# A nanobody against holo-[acyl-carrier-protein] synthase

This site on bacterial holo-[acyl-carrier-protein] synthase posed a problem of mixed chemistry. Its helices placed arginines and carboxylates right beside aromatic rings, and a neighbouring loop offered both exposed backbone and nonpolar surface. A binder had to cover the oily parts without stripping water from charges it could not satisfy.

Target sequence: MRIIGLGTDIVEISRIKAVLEKFSGRFHDRVYTEMELMLGESKSGHIAYYAGRWAAKEAAAKALGCGIGENCAFTDIEILNDDNGRPILTFSGAAAKFAESLNVSEVKLSISHENHYAVATVIICGEDN

Starting nanobody: QVQLVESGGGLVQAGGSLRLSCAASESIPGADAMGWFRQAPGPEREFVATIDEILDEPYYRNSVKGRFTISRDNAKNTVYLQMNNMKPEDTAVYYCAASRGFSIFDPESYDYWGQGTQVTVSS

This is the structural model for those sequences.
């Protein structure tokens, strides 16, 4: 077991609020999966939820080593919850293929926020050569 | 009806710089992303850079990060690609594109395309 990468990202929650107010569903469709949107509708304080997921997706793409782009789109990353409410991150599409090429076996994610910022940290682990 | 017109292509030596421009003939409602794709000999256009008003950040193909910079002037309906420290592998026809879709990295999500401009990098 080896660490393939570490990523962190911080986002200003007011930025996410402004984008949601200006673009509404187009922002949602650009960044979040259908399941993430369904989960978000049930959250009080939903701006922090979306900001946290944004930061987590940026951090995950950094940890993969490619950043958000052709090898890892926002919607290739899905963050839902386990039975205990912990965020669980999975890759699909191009990001899944890129992660497979790096022998990724485990993804660890933590998200935190306060009134002004959300921050996420992702550690990506894999098997040795 | 809407036309995207590229300019600034040409021949440059390795290590040199070029600046591409892409002007839209009019504002495209709902086209929140504009960007550049390129096609070397081969079947597919590859993503180079995009700038998206919704995400308010530029995104780059990894092989051009740190060398290329995309910028946008909404008042002129124009997007620019500054290409520095150019390499022979950057040789391609560069296409400007605008998207009204949700994906900004997939050429199939782009609705409007320019005619392309040749960029050639000699060693």

All the structures were generated computationally, and every effect on binding was predicted from those models rather than measured. Numbering runs sequentially along each chain and follows no antibody scheme. Each trial was built on, and compared with, the best design at that point, called the parent.

## CDR3 and CDR2 against the target face

The first trial made S103N in the binder's CDR3, where serine had no consistent contact with the target. The result was a predicted improvement on the parent, and the replacement was carried forward. The asparagine just grazed target A73, while binder Y59 lost its contact with target F74. Those changes did little to explain the gain, which may have come from the shape of the loop.

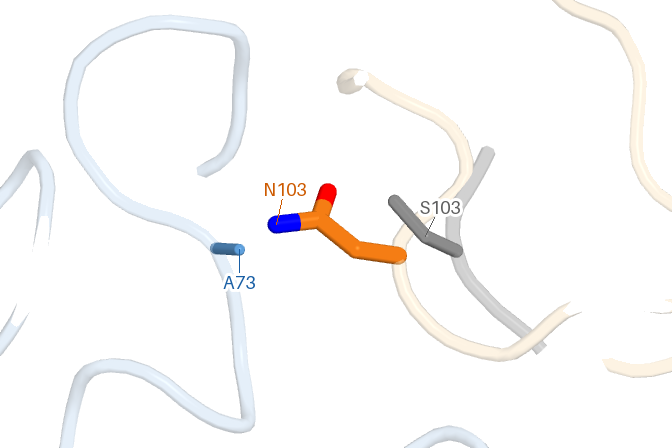
S103N beside target A73, with the old side chain in gray, the new one in orange and the target in blue. Only one of the repeated predictions is pictured each time, with dashes for its possible hydrogen bonds; only those that persist from model to model count as bonds in the text.

Next came L55K in CDR2, where the leucine lay against target R30, W54 and F74. The prediction was that binding went sharply down, and the model could no longer place the binder reliably. Lysine probably paid twice, for burying a charge among aromatic rings and for bringing it near an arginine.

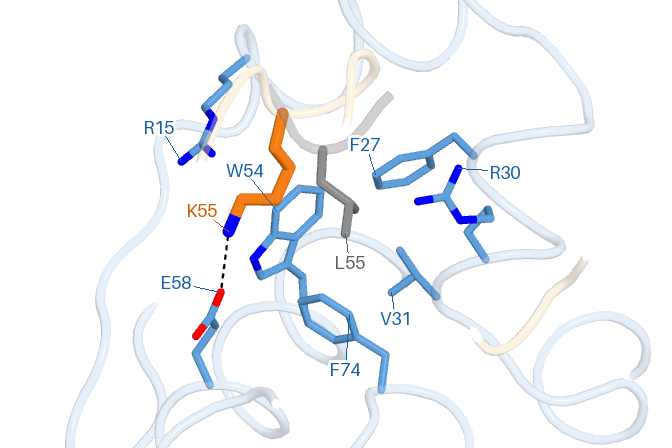
L55K among target R15, F27, R30, V31, W54, E58 and F74.

## CDR1 and CDR3 along the arginine-bearing helix

A31F in CDR1 was paired with F102G in CDR3. Binder A31 had no regular partner, whereas F102 rested on target D29 and hydrogen-bonded through its backbone to target R30. Against the parent, the computed outcome was a wash, so the pair was not adopted.

F31 made a backbone hydrogen bond to target R26, binder D32 gained a salt bridge to target R30, and binder L55 reached target F27 and V31. Meanwhile G102 only brushed R30, and binder G101 and I104 lost their hold on that arginine. Gains in CDR1 and CDR2 may have offset losses in CDR3.

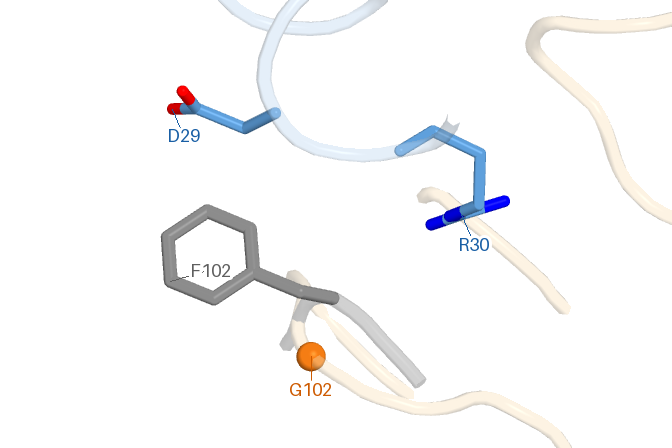
F102G beside target D29 and R30.

F102Y added a hydroxyl to the same binder ring, the one resting on target D29. With this replacement, predicted binding held steady, and the parent was retained. Tyrosine kept the D29 contact but not the backbone hydrogen bond to target R30, which suggested that this bond contributed little.

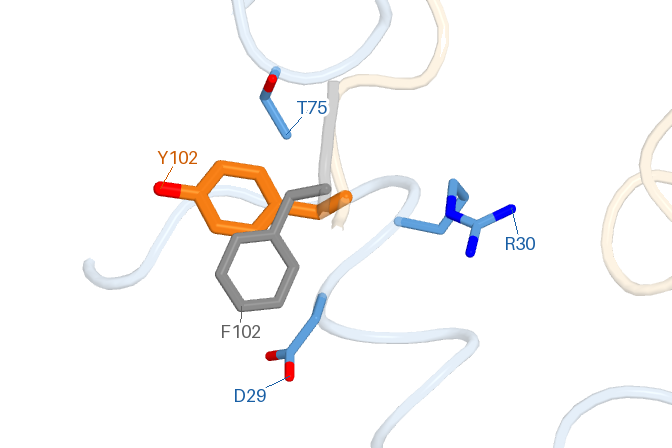
F102Y with target D29, R30 and T75.

A31F then returned alongside D32S, combining the uninvolved alanine position with that of the aspartate salt-bridged to target R26. This was a predicted regression from the parent. F31 again made a backbone hydrogen bond to R26, and S32 hydrogen-bonded to target R30, but the salt bridge was gone, as was binder I104's contact with R30. Trading a charged pair for a neutral bond was a plausible cost, although neither replacement was tested alone.

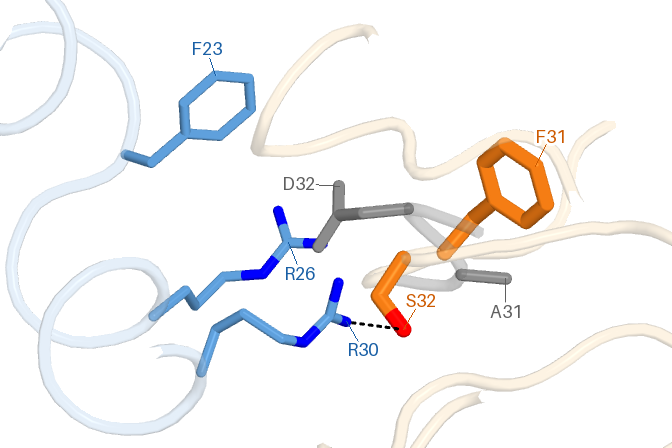
D32S and A31F near target F23, R26 and R30.

## The target loop around I68

F105S replaced a CDR3 phenylalanine that lay across target I68, G69, E70 and A73. Here the modelled binding was far down, and no dependable bound arrangement emerged. A flat ring can cover a glycine-containing stretch of backbone, and a small polar serine presumably left that surface bare.

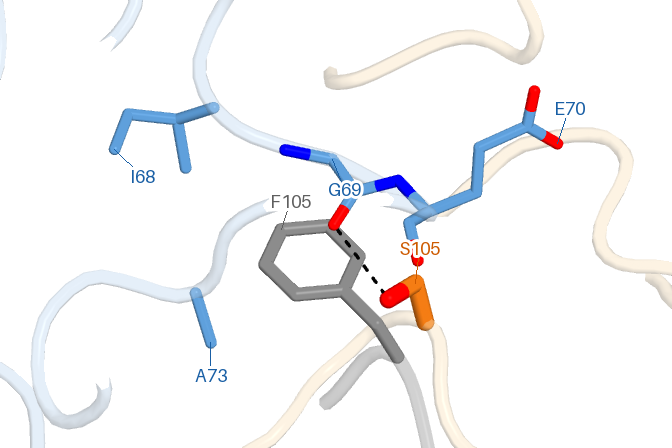
F105S with target I68, G69, E70 and A73.

Y59Q changed a CDR2 tyrosine that leaned on target I68. Relative to the parent, the predicted outcome was a large loss. Glutamine made only glancing contact with target I68 and G69. Its flexible amide was probably a poor substitute for a rigid ring against isoleucine.

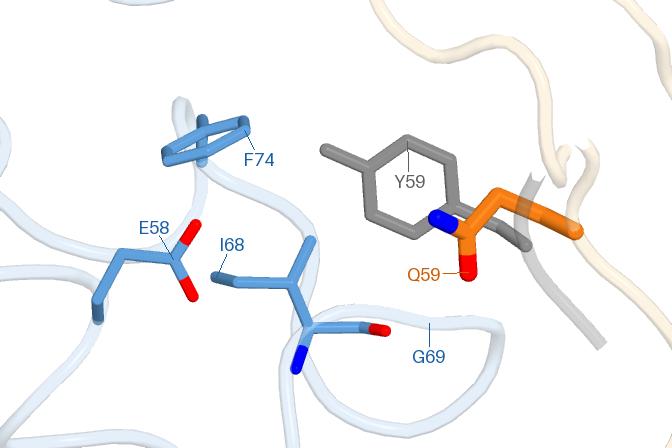
Y59Q near target E58, I68, G69 and F74.

## Target R30 and its aromatic neighbours

D32S was next combined with I104P. Binder D32 had paired with target R26, and I104 in CDR3 had lain along target R30. With both replaced, computed binding weakened. S32 hydrogen-bonded to R30 and proline still touched it. Elsewhere, binder E57 gained a salt bridge to target R15, while framework residues R61 and N62 lost contacts with target E70. The missing charge, the constrained backbone or both could have been responsible.

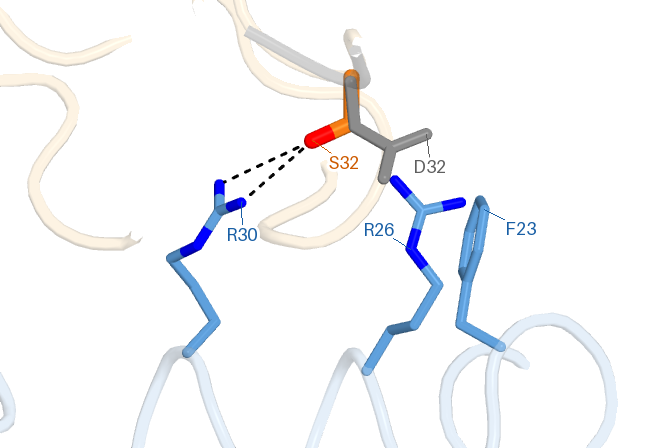
D32S with target F23, R26 and R30.

Another trial joined L55F to I104L. Both original residues contacted target R30, and L55 also met target W54 and F74. The pair was predicted to be a step back from the parent. F55 kept those partners and added target V31, and L104 stayed against R30. Binder D56 gained a salt bridge to target R15, but binder F102 lost its backbone bond to R30. The fit may have been strained, though this trial could not say by which replacement.

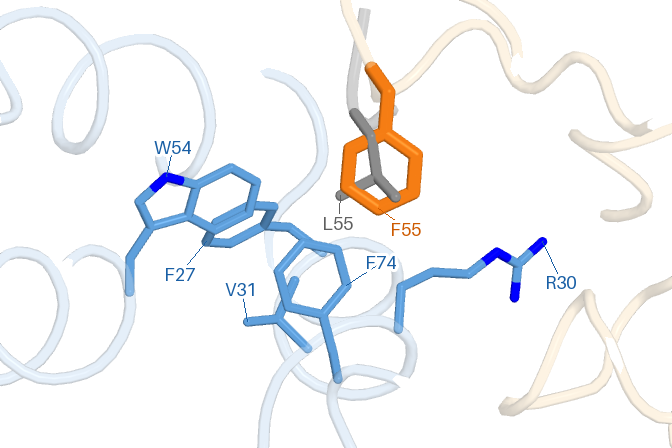
L55F among target F27, R30, V31, W54 and F74.

L55F was then made alone, enlarging the side chain that met target R30, W54 and F74. The call for this replacement was that predicted binding went down. The added V31 contact, the new salt bridge and the lost backbone bond all recurred. Phenylalanine was thus enough to produce a loss without I104L, probably because the ring fitted this recess less comfortably than leucine, despite touching more of it.

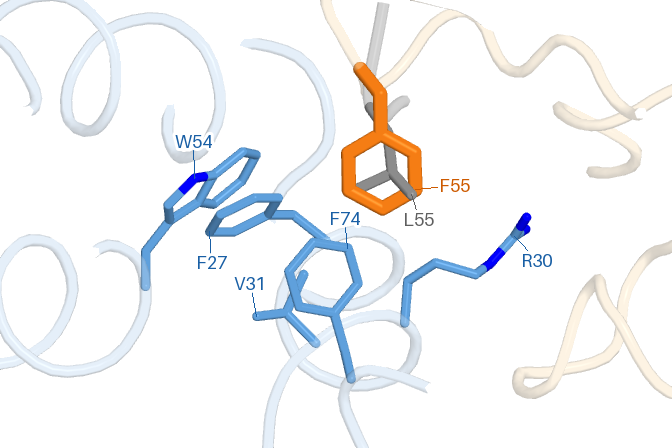
L55F as a single replacement, with target F27, R30, V31, W54 and F74.

## From the helix to the loop

G101N and F105L were introduced together in CDR3. The glycine backbone had hydrogen-bonded to target R30, and the phenylalanine had covered target I68, G69, E70 and A73. Compared with the parent, the modelled outcome was a heavy loss, with no trustworthy placement of the binder. Asparagine may have disturbed a turn suited to glycine, or leucine may have covered the loop poorly, but the two effects could not be separated.

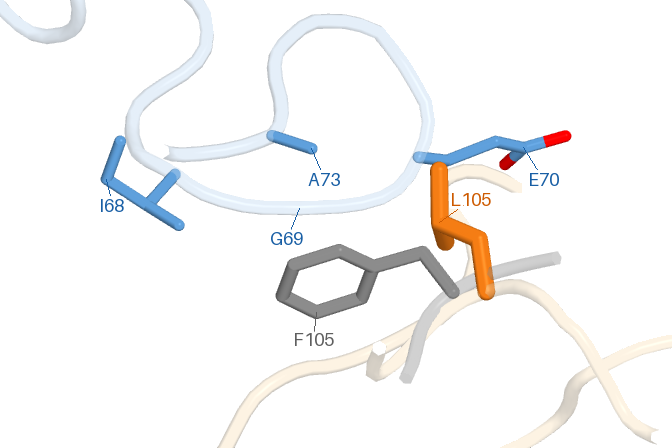
F105L with target I68, G69, E70 and A73.

D52P replaced the CDR2 aspartate that formed a salt bridge with target R30. With proline there, predicted binding weakened severely, and the complex became too uncertain for its contacts to be read. Proline removed the charge and also restricted the backbone just ahead of binder I54 and L55, and either change could have mattered.

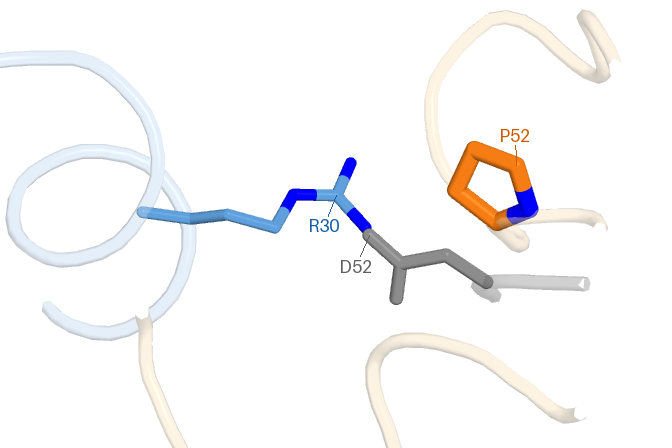
D52P beside target R30.

I104S changed the CDR3 isoleucine lying against that same arginine. This was a large predicted regression from the parent, and the model did not settle on a credible complex. Arginine has a nonpolar stem as well as a charged tip, and serine was probably too short and polar to shield it.

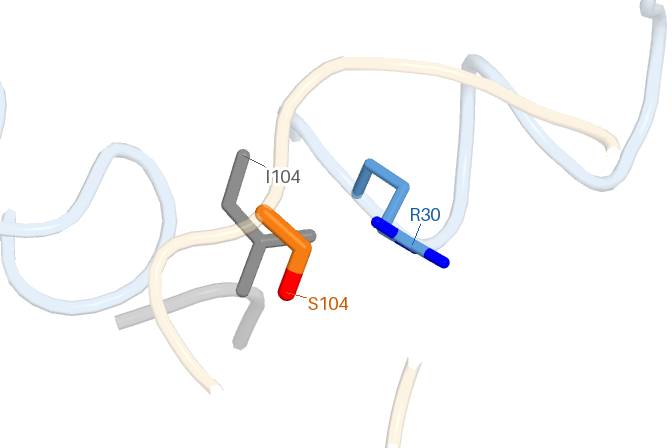
I104S beside target R30.

## The helical stretch from F23 to R30

D32E lengthened the CDR1 acid that paired with target R26. In the prediction, binding was flat, and the parent stayed. Glutamate preserved the salt bridge and added packing against target F23 and R26, while binder E57 paired with target R15. Taken with the serine variants, this suggested that charge mattered more than reach at position 32.

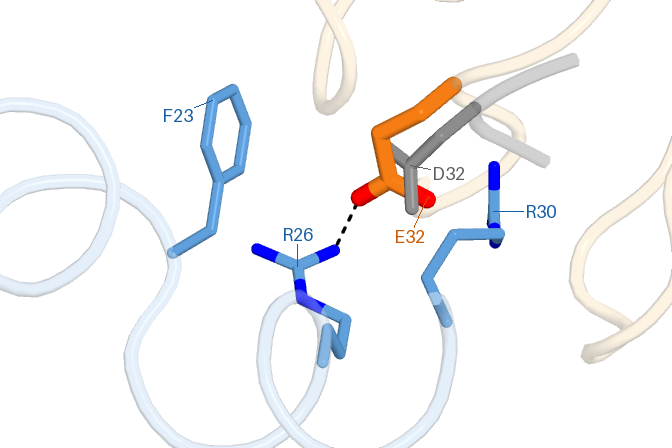
D32E with target F23, R26 and R30.

R100N was combined with F102G in CDR3. Binder R100 had no persistent target contact, while F102 lay on target D29 and made its backbone bond to target R30. With the parent as the reference, the computed outcome was a gain, and both replacements were carried forward.

N100 only skimmed R30, and G102 lightly touched D29 and R30, so direct contacts did not account for the result. Removing a positive charge near the target's arginines may have helped, as may a more pliable loop. F102G had earlier been part of a neutral pair, but with a different partner, so neither replacement could be credited alone.

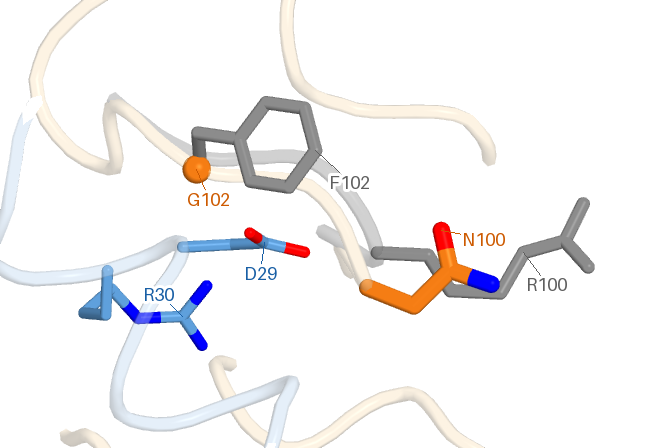
F102G and R100N near target D29 and R30.

On this new parent, I104P was tried alone, again replacing the isoleucine against target R30. With it, expected binding weakened. Proline maintained the contact, but binder G101 lost its backbone hydrogen bond to R30. Proline seemed to supply some of the nonpolar surface that serine had lacked, at the price of distorting the loop.

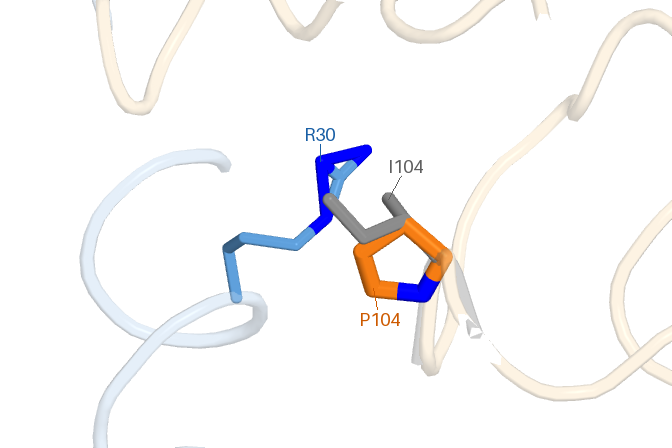
I104P beside target R30.

E53N replaced a CDR2 glutamate that rested against target F23. The prediction showed essentially no change from the parent, and the replacement was not kept. Asparagine scarcely reached F23, which suggested that neither close packing nor negative charge was important here.

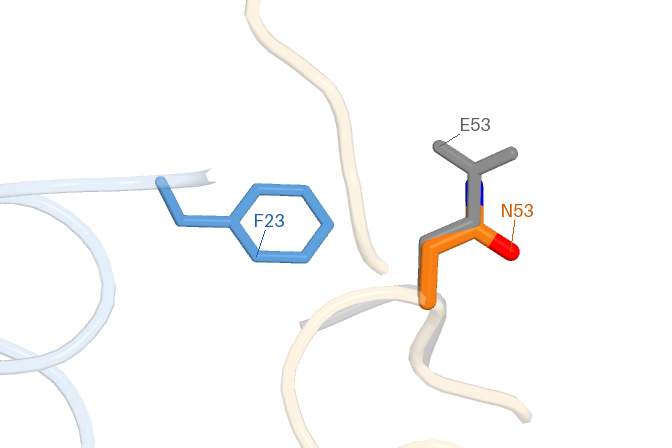
E53N beside target F23.

## The whole interface

The best design carried R100N, F102G and S103N, all in CDR3. It was predicted to bind far better than the starting nanobody, and its interface was modelled with confidence.

Final sequence: QVQLVESGGGLVQAGGSLRLSCAASESIPGADAMGWFRQAPGPEREFVATIDEILDEPYYRNSVKGRFTISRDNAKNTVYLQMNNMKPEDTAVYYCAASNGGNIFDPESYDYWGQGTQVTVSS

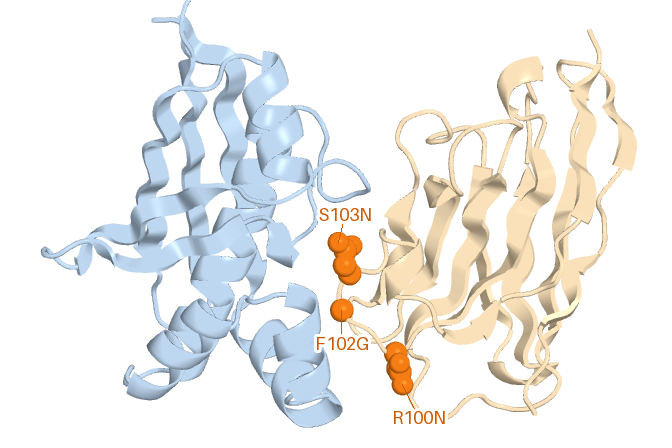
The final complex, with the target in pale blue, the binder in pale orange and the side chains that differ from the start as orange spheres.

The predictions favored a binder that surrounded target R30, with an acid at binder position 52, a backbone hydrogen bond from G101, and aliphatic side chains at 54, 55 and 104. Leucine suited position 55, against target W54 and F74, better than either a charged or a larger aromatic residue. An acid of either length served at binder position 32, opposite target R26. On the target loop, the models favored aromatic rings at binder positions 59 and 105, with framework F47, R61 and N62 adding contacts that were never varied.

The changes to avoid, by these predictions, were polar replacements for the packing side chains at 55, 59, 104 and 105, proline at 52 or 104, and probably the loss of the acids facing the arginines. Binder positions 53 and 102 were tolerant. The room for predicted improvement lay in the part of CDR3 spanning 100 to 103, where a combination of modest, uncharged residues was favored while the main contacts stayed in place.